# Substitutions in a nanobody designed against ribosomal protein uL10

The target was large ribosomal subunit protein uL10 from the Parcubacteria group.

Target sequence: MAITKAKKGEILAKLDEGLKKAETIVFVNFHGLQVGEATAFRKKLRESGVSYYVAKKTLVKRALESLGIKGTQPSFEGELGLAWSGDPIASAKGVYEFAKLYKEKIALLGGVYQGLYMSKEEINDLAAIPSREILLGQFVGMLNESIAKVVRVVDMKAKQMA

Starting nanobody sequence: QVQLQESGGGLVQAGGSLRLSCAASGSITSSNLVGWYRQAPGKQREFVAISYRGSTSYAGSVKGRFTISRDNAKNTVYLQMNSLEPEDTAVYYCNVRIDRRNYWGQGTQVTVSA

Here is the predicted structure of the unmutated complex.
Amino acid sequence: MAITKAKKGEILAKLDEGLKKAETIVFVNFHGLQVGEATAFRKKLRESGVSYYVAKKTLVKRALESLGIKGTQPSFEGELGLAWSGDPIASAKGVYEFAKLYKEKIALLGGVYQGLYMSKEEINDLAAIPSREILLGQFVGMLNESIAKVVRVVDMKAKQMA
Amino acid sequence: QVQLQESGGGLVQAGGSLRLSCAASGSITSSNLVGWYRQAPGKQREFVAISYRGSTSYAGSVKGRFTISRDNAKNTVYLQMNSLEPEDTAVYYCNVRIDRRNYWGQGTQVTVSA
Repeated sequence: MAITKAKKGEILAKLDEGLKKAETIVFVNFHGLQVGEATAFRKKLRESGVSYYVAKKTLVKRALESLGIKGTQPSFEGELGLAWSGDPIASAKGVYEFAKLYKEKIALLGGVYQGLYMSKEEINDLAAIPSREILLGQFVGMLNESIAKVVRVVDMKAKQMA
Repeated sequence: QVQLQESGGGLVQAGGSLRLSCAASGSITSSNLVGWYRQAPGKQREFVAISYRGSTSYAGSVKGRFTISRDNAKNTVYLQMNSLEPEDTAVYYCNVRIDRRNYWGQGTQVTVSA
């Protein structure tokens, strides 16, 4: 069923208001999400301060044209999800974490970072904040270095007292 | 594999400045995401600054005080830290993302006294 002119205007106004203030916008492709999965995805993004909206590619393209974004717009297919935030990484990270949980159902297609279009690979680079497992590994490495730093400080003080 | 070595940390009084350097053993281009993160003891590592494709972004707590920069010819990333506060005390790590992998240095300690 075709969207009315009034409804299209309402959607474009919502997108314009949100997207022009966003530092990072993520283009989300989804396929085969169950109602419960889609609800969980939206809820988690909202809790992280990330706005999310699904629209057809023609409406998204119109909303983006007014923003003066540099670079090459990625290819879109059908209806898209838009995730955006004023935080530089929150939208990309939030979508990326769900894409890991729901492989082949959610993908990052690209995005916009500070007025520059980003390819799929580029937005994934921004989204790939170290996982909890990597942070734990880094924490163990830090612990070893902290011990070494303590030994050096103690050695320096002993030399000063001597 | 790329190795990163941070330097420039130390002890400084509140209101002071430090400049951190991160030397990479491999080539870094503007297409590589580079950044600085920090971690206080017992806390999770937090984002400080990134430089990516000609743009920079900062954590809210350091915006206006810290400046990330890079010299790709020298494969070096910098963090200029001004108006330092005791809350900035942490181990600072540089990060470079190359070929979908994140590389980290060992870190450099920054301590800001009141």

All structures and binding effects described here were computed, not measured.

## Ser55Lys + Ser57Asp

Relative to the starting design, the first incumbent, Ser55Lys + Ser57Asp was predicted to be strongly deleterious. Binder Ser55 had only grazed the target, but Ser57 had hydrogen-bonded to target Glu23, Tyr113 and Gln114. The variant could not be placed reliably. Repulsion between the new aspartate and target Glu23 was a plausible cause, although the lysine may have contributed.

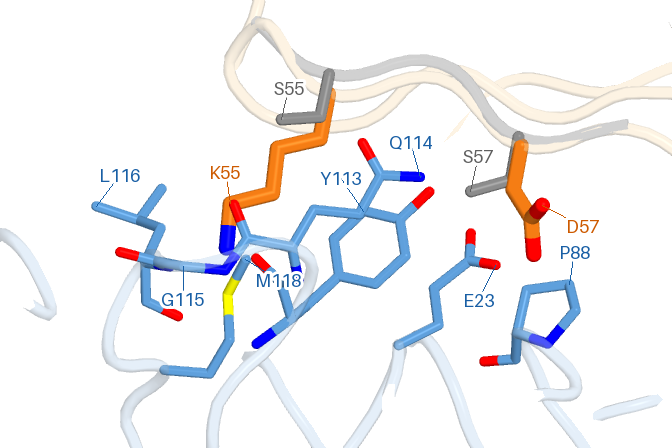
Ser55Lys + Ser57Asp laid onto the earlier pose near target Glu23, Tyr113 and Gln114, with old side chains gray, new ones orange and target residues blue. The close-ups each come from a single predicted structure, whose polar contacts are dashed; the text counts only contacts that most of the models share.

## Tyr52Leu + Ser55Val

Tyr52Leu + Ser55Val was computed to be favorable and became the incumbent. Binder Tyr52 had hydrogen-bonded to target Asp125 and the Glu122 backbone, whereas leucine lay against target Tyr113 and Met118. The valine packed against target Tyr113, Gln114 and Leu116, and a shifted pose brought binder Leu33 and Ile50 onto target Ile129. Added nonpolar contact probably outweighed the lost hydrogen bonds, though neither substitution could be credited alone.

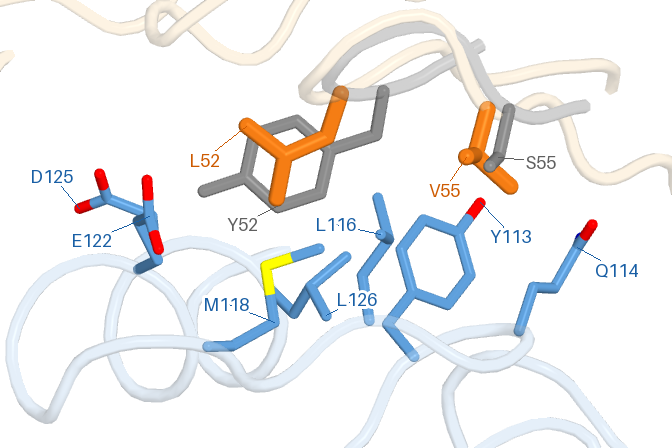
Tyr52Leu + Ser55Val with target Tyr113, Leu116, Met118, Glu122 and Asp125.

## Thr56Trp

Thr56Trp was predicted to be neutral, and the incumbent was retained. Both residues bonded to target Gln114 through their backbone, an interaction that needs no particular side chain.

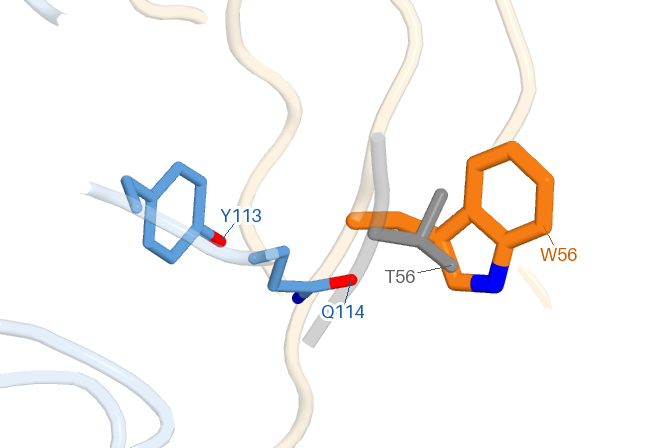
Thr56Trp with target Tyr113 and Gln114.

## Ile50Phe + Val55Ile

Ile50Phe + Val55Ile was expected to reduce affinity sharply. Binder residue 50 moved from target Ile129 to Tyr113 and Leu126, and residue 55 lost target Gln114. The shifted binder gained a backbone hydrogen bond from Thr56, but its Leu52, Arg53 and Ser57 each lost some packing. The larger side chains may have displaced a loop that already fitted closely.

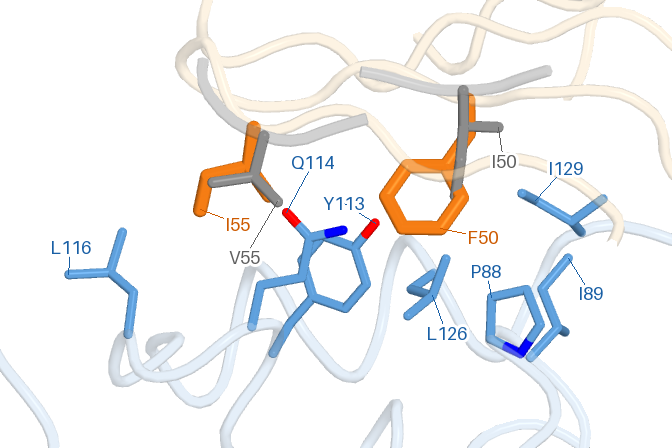
Ile50Phe + Val55Ile with target Tyr113, Gln114, Leu116, Leu126 and Ile129.

## Arg97Asn

Arg97Asn, in CDR3, was predicted to be highly damaging. Asparagine still touched target Asp125 but, being uncharged, could not replace the arginine's salt bridge. The pose shifted, forming some new contacts while CDR2 lost its packing against target Met118 and Ile129. The charge pair therefore seemed to help position the whole binder.

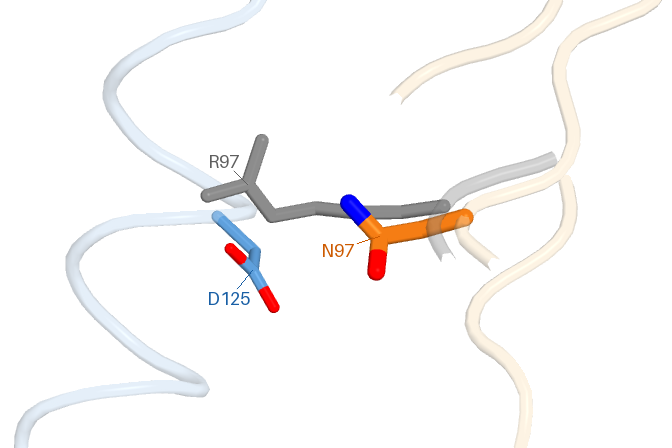
Arg97Asn beside target Asp125, with the old binder laid onto the new pose.

## Ser31Asp

In CDR1, Ser31Asp was computed to be very unfavorable. The serine had made only glancing contact with target Glu122, and the variant had no dependable pose. A carboxylate so near that glutamate was probably repelled.

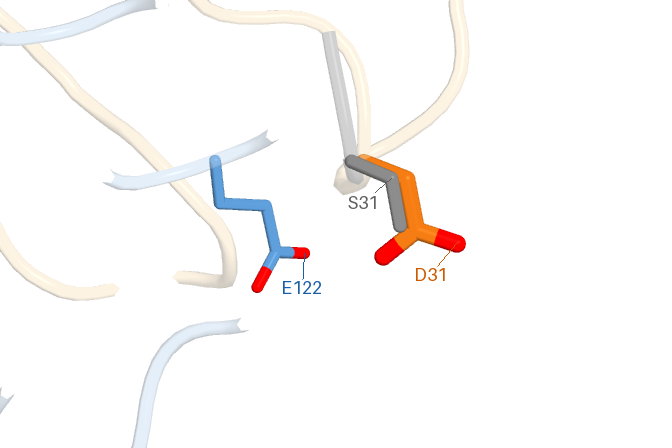
Ser31Asp laid onto the earlier pose beside target Glu122.

## Leu52Gln + Ser57Asp

The Leu52Gln + Ser57Asp pair was predicted to be severely deleterious. No reliable binding mode emerged, leaving only the old contacts as a guide. Glutamine put a polar amide where leucine had met target Tyr113 and Met118, while aspartate again introduced negative charge near target Glu23. Either could have been responsible.

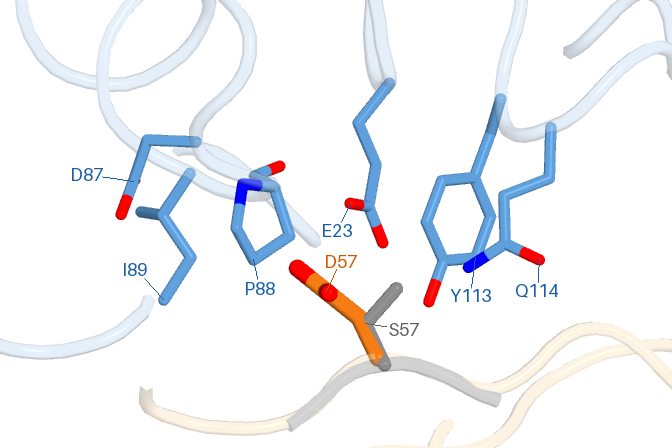
Ser57Asp from the double variant, laid onto the earlier pose near target Glu23, Pro88, Tyr113 and Gln114.

## Arg53Lys + Tyr58Asp

Arg53Lys + Tyr58Asp was expected to enhance affinity, and both substitutions were carried forward. Lysine preserved the arginine's salt bridge to target Glu122 and its packing against Met118. It also reached target Leu116 and hydrogen-bonded to the Tyr117 backbone. Binder residue 58 had no persistent target contact before or after. The lysine's fit was thus the likelier explanation, although it was not tested alone.

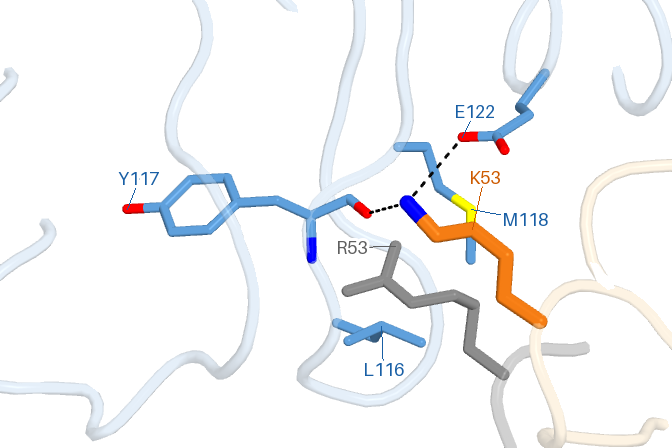
Arg53Lys with target Leu116, Tyr117, Met118 and Glu122.

## Thr56Trp with Lys53 and Asp58 present

On this background, Thr56Trp was predicted to be beneficial and joined the incumbent. The pose shifted, but the residue still made only its backbone hydrogen bond to target Gln114, so its contacts did not explain the gain. The contrast with the earlier neutral result suggested a dependence on neighboring binder residues.

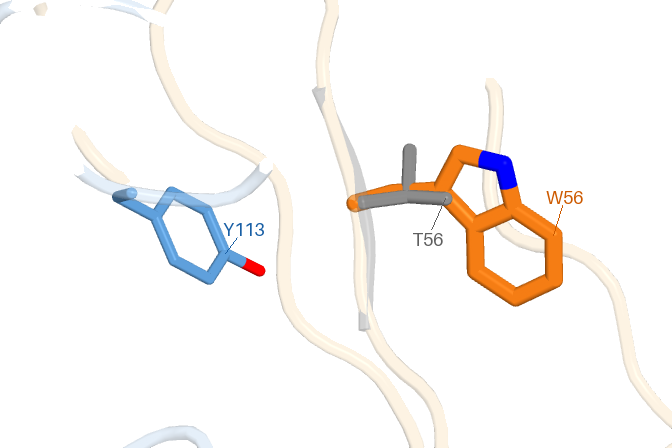
Thr56Trp near target Tyr113, with the old binder laid onto the new pose.

## Ser57Asp

Alone, Ser57Asp was computed to be unfavorable. In a shifted pose, aspartate kept contact with target Pro88 and a hydrogen bond to Gln114 but lost the serine's interactions with Tyr113. The hydrogen bond to target Glu23 gave way to a close approach of like charges, supporting the repulsion suspected earlier.

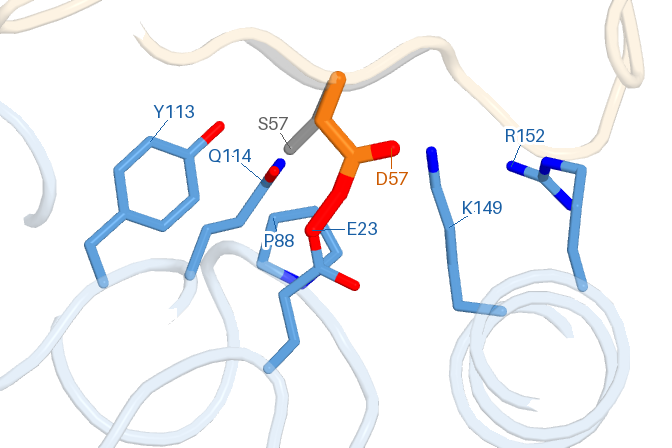
Ser57Asp near target Glu23, Pro88, Tyr113 and Gln114, with the old binder laid onto the new pose.

## Lys53Phe + Arg97Tyr

Lys53Phe + Arg97Tyr was expected to reduce affinity greatly. The replaced residues had formed salt bridges with target Glu122 and Asp125, respectively, and the variant could not be positioned with confidence. Neutral aromatic rings were presumably poor partners for this acidic stretch of helix.

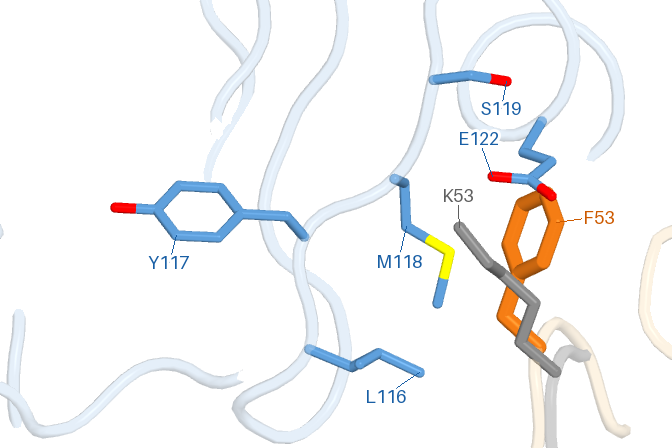
Lys53Phe from the double variant, laid onto the earlier pose near target Leu116, Tyr117, Met118 and Glu122.

## Trp56Asn

Trp56Asn was predicted to be markedly damaging. The backbone hydrogen bond to target Gln114 survived, but the pose moved, and target Glu122 lost both a hydrogen bond from binder Ser31 and packing from binder Leu52. The side chain at position 56 may therefore have acted indirectly, through the binder's orientation.

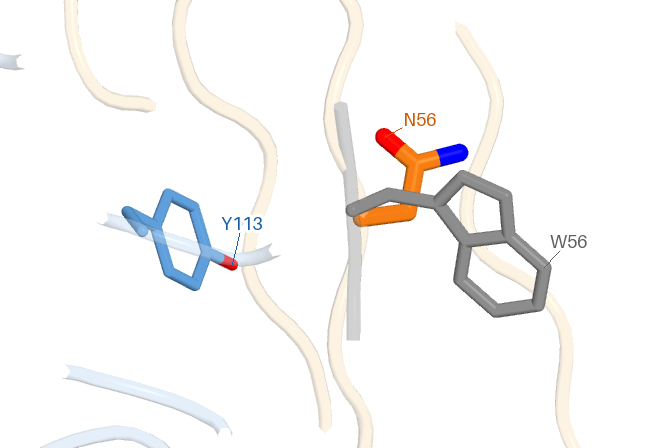
Trp56Asn with target Tyr113.

## Leu52Tyr + Lys53Arg

Leu52Tyr + Lys53Arg, a return to the starting residues at both positions, was computed to be strongly unfavorable. Tyrosine regained its hydrogen bond to target Asp125 but left Tyr113 and Met118. Arginine kept the salt bridge but lost target Leu116 and Tyr117, and in the shifted pose binder Ser31 no longer bonded to target Glu122. Contact with the target's strand residues again appeared to matter more than the tyrosine's hydrogen bond.

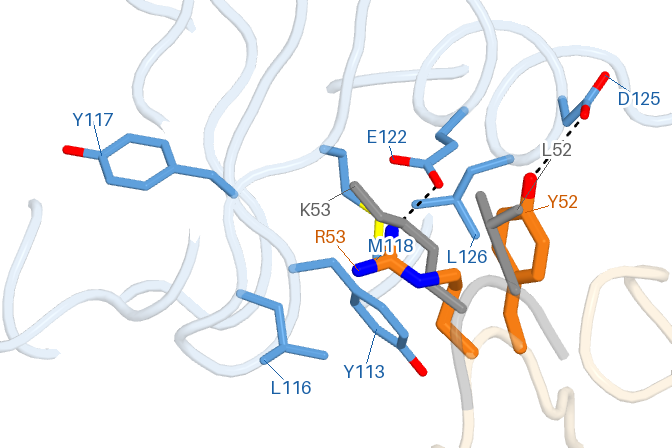
Leu52Tyr + Lys53Arg with target Tyr113, Leu116, Met118, Glu122 and Asp125.

## Ile50Pro

Ile50Pro was predicted to be highly deleterious. Proline gave up target Ile129 for Pro88, Tyr113 and Leu126. The repositioned binder gained contacts, including a salt bridge from its Lys63 to target Glu23, but its Trp56 and Ser57 lost their hydrogen bonds to target Gln114. Proline restricts the backbone and may have distorted the start of CDR2.

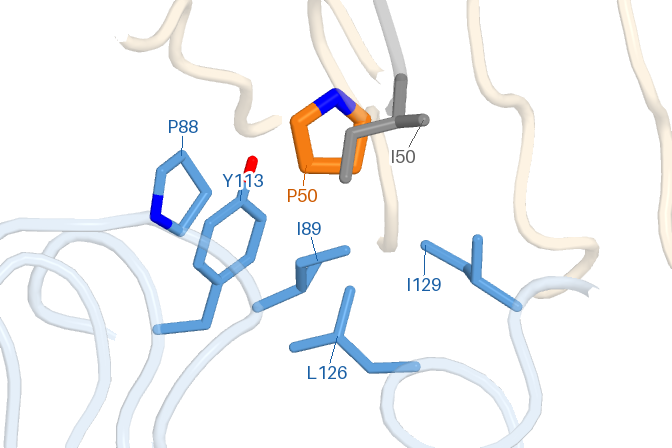
Ile50Pro with target Pro88, Tyr113, Leu126 and Ile129.

## Ser57Ala

Ser57Ala was expected to reduce affinity substantially. Alanine retained the packing against target Pro88 and Tyr113, as well as the backbone hydrogen bond to the latter. The side-chain hydrogen bonds to target Glu23, Tyr113 and Gln114 disappeared, and the pose shifted. Because alanine lacks only the hydroxyl of serine, this variant pointed to that group as an anchor.

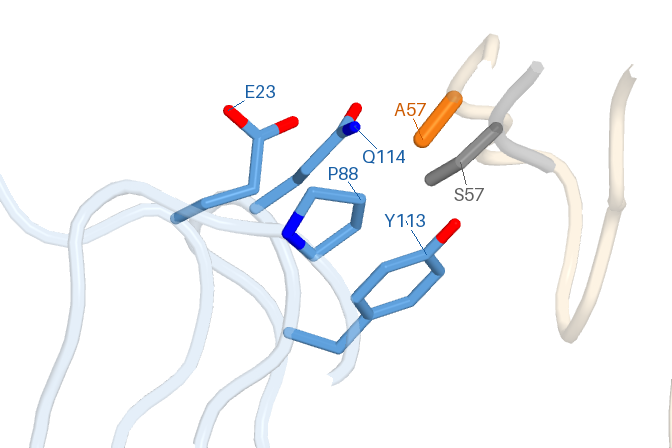
Ser57Ala with target Glu23, Pro88, Tyr113 and Gln114.

## Ser31Thr

Ser31Thr was predicted to be tolerated, without benefit, and was not adopted. The pose shifted, and threonine only brushed target Glu122, to which serine had hydrogen-bonded. That bond was apparently dispensable.

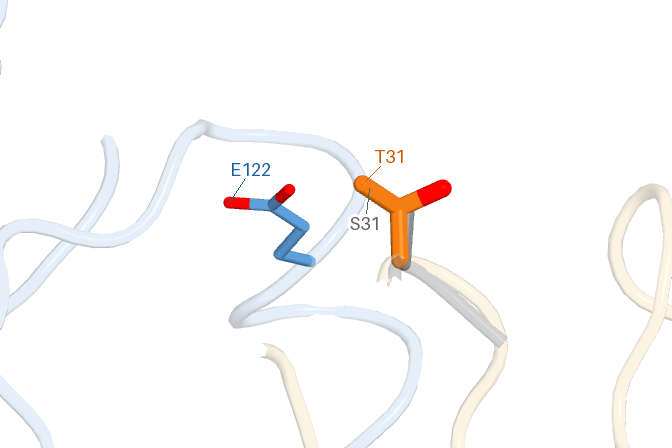
Ser31Thr with target Glu122.

## Final design and target preferences

The best design carried Tyr52Leu + Arg53Lys + Ser55Val + Thr56Trp + Tyr58Asp. It was computed to be far more favorable than the starting nanobody, and its interface was modelled with confidence.

Final sequence: QVQLQESGGGLVQAGGSLRLSCAASGSITSSNLVGWYRQAPGKQREFVAISLKGVWSDAGSVKGRFTISRDNAKNTVYLQMNSLEPEDTAVYYCNVRIDRRNYWGQGTQVTVSA

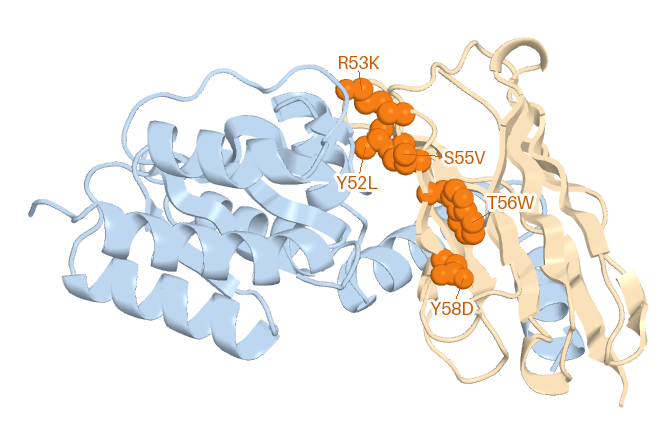
The final complex, with the target pale blue, the binder pale orange and side chains that differ from the start as orange spheres.

The predictions favored an interface carried mainly by CDR2. They preferred aliphatic side chains of moderate size: binder Ile50 against target Ile129, and binder Leu52 and Val55 across target Tyr113, Leu116 and Met118. They also favored a serine hydroxyl at binder position 57, bonded to target Glu23, Tyr113 and Gln114, and positive charge from binder Lys53 and Arg97 opposite target Glu122 and Asp125. Tryptophan was preferred at binder position 56 only once Lys53 and Asp58 were present, while position 31 accepted serine or threonine.

The predictions argued against aspartate at binder positions 31 and 57, both near target glutamates, and against removing the Ser57 hydroxyl or the salt bridges. Proline at 50 and asparagine at 56 were also disfavored. On the evidence of paired substitutions only, so were extra bulk at 50 and 55 and tyrosine or glutamine at 52.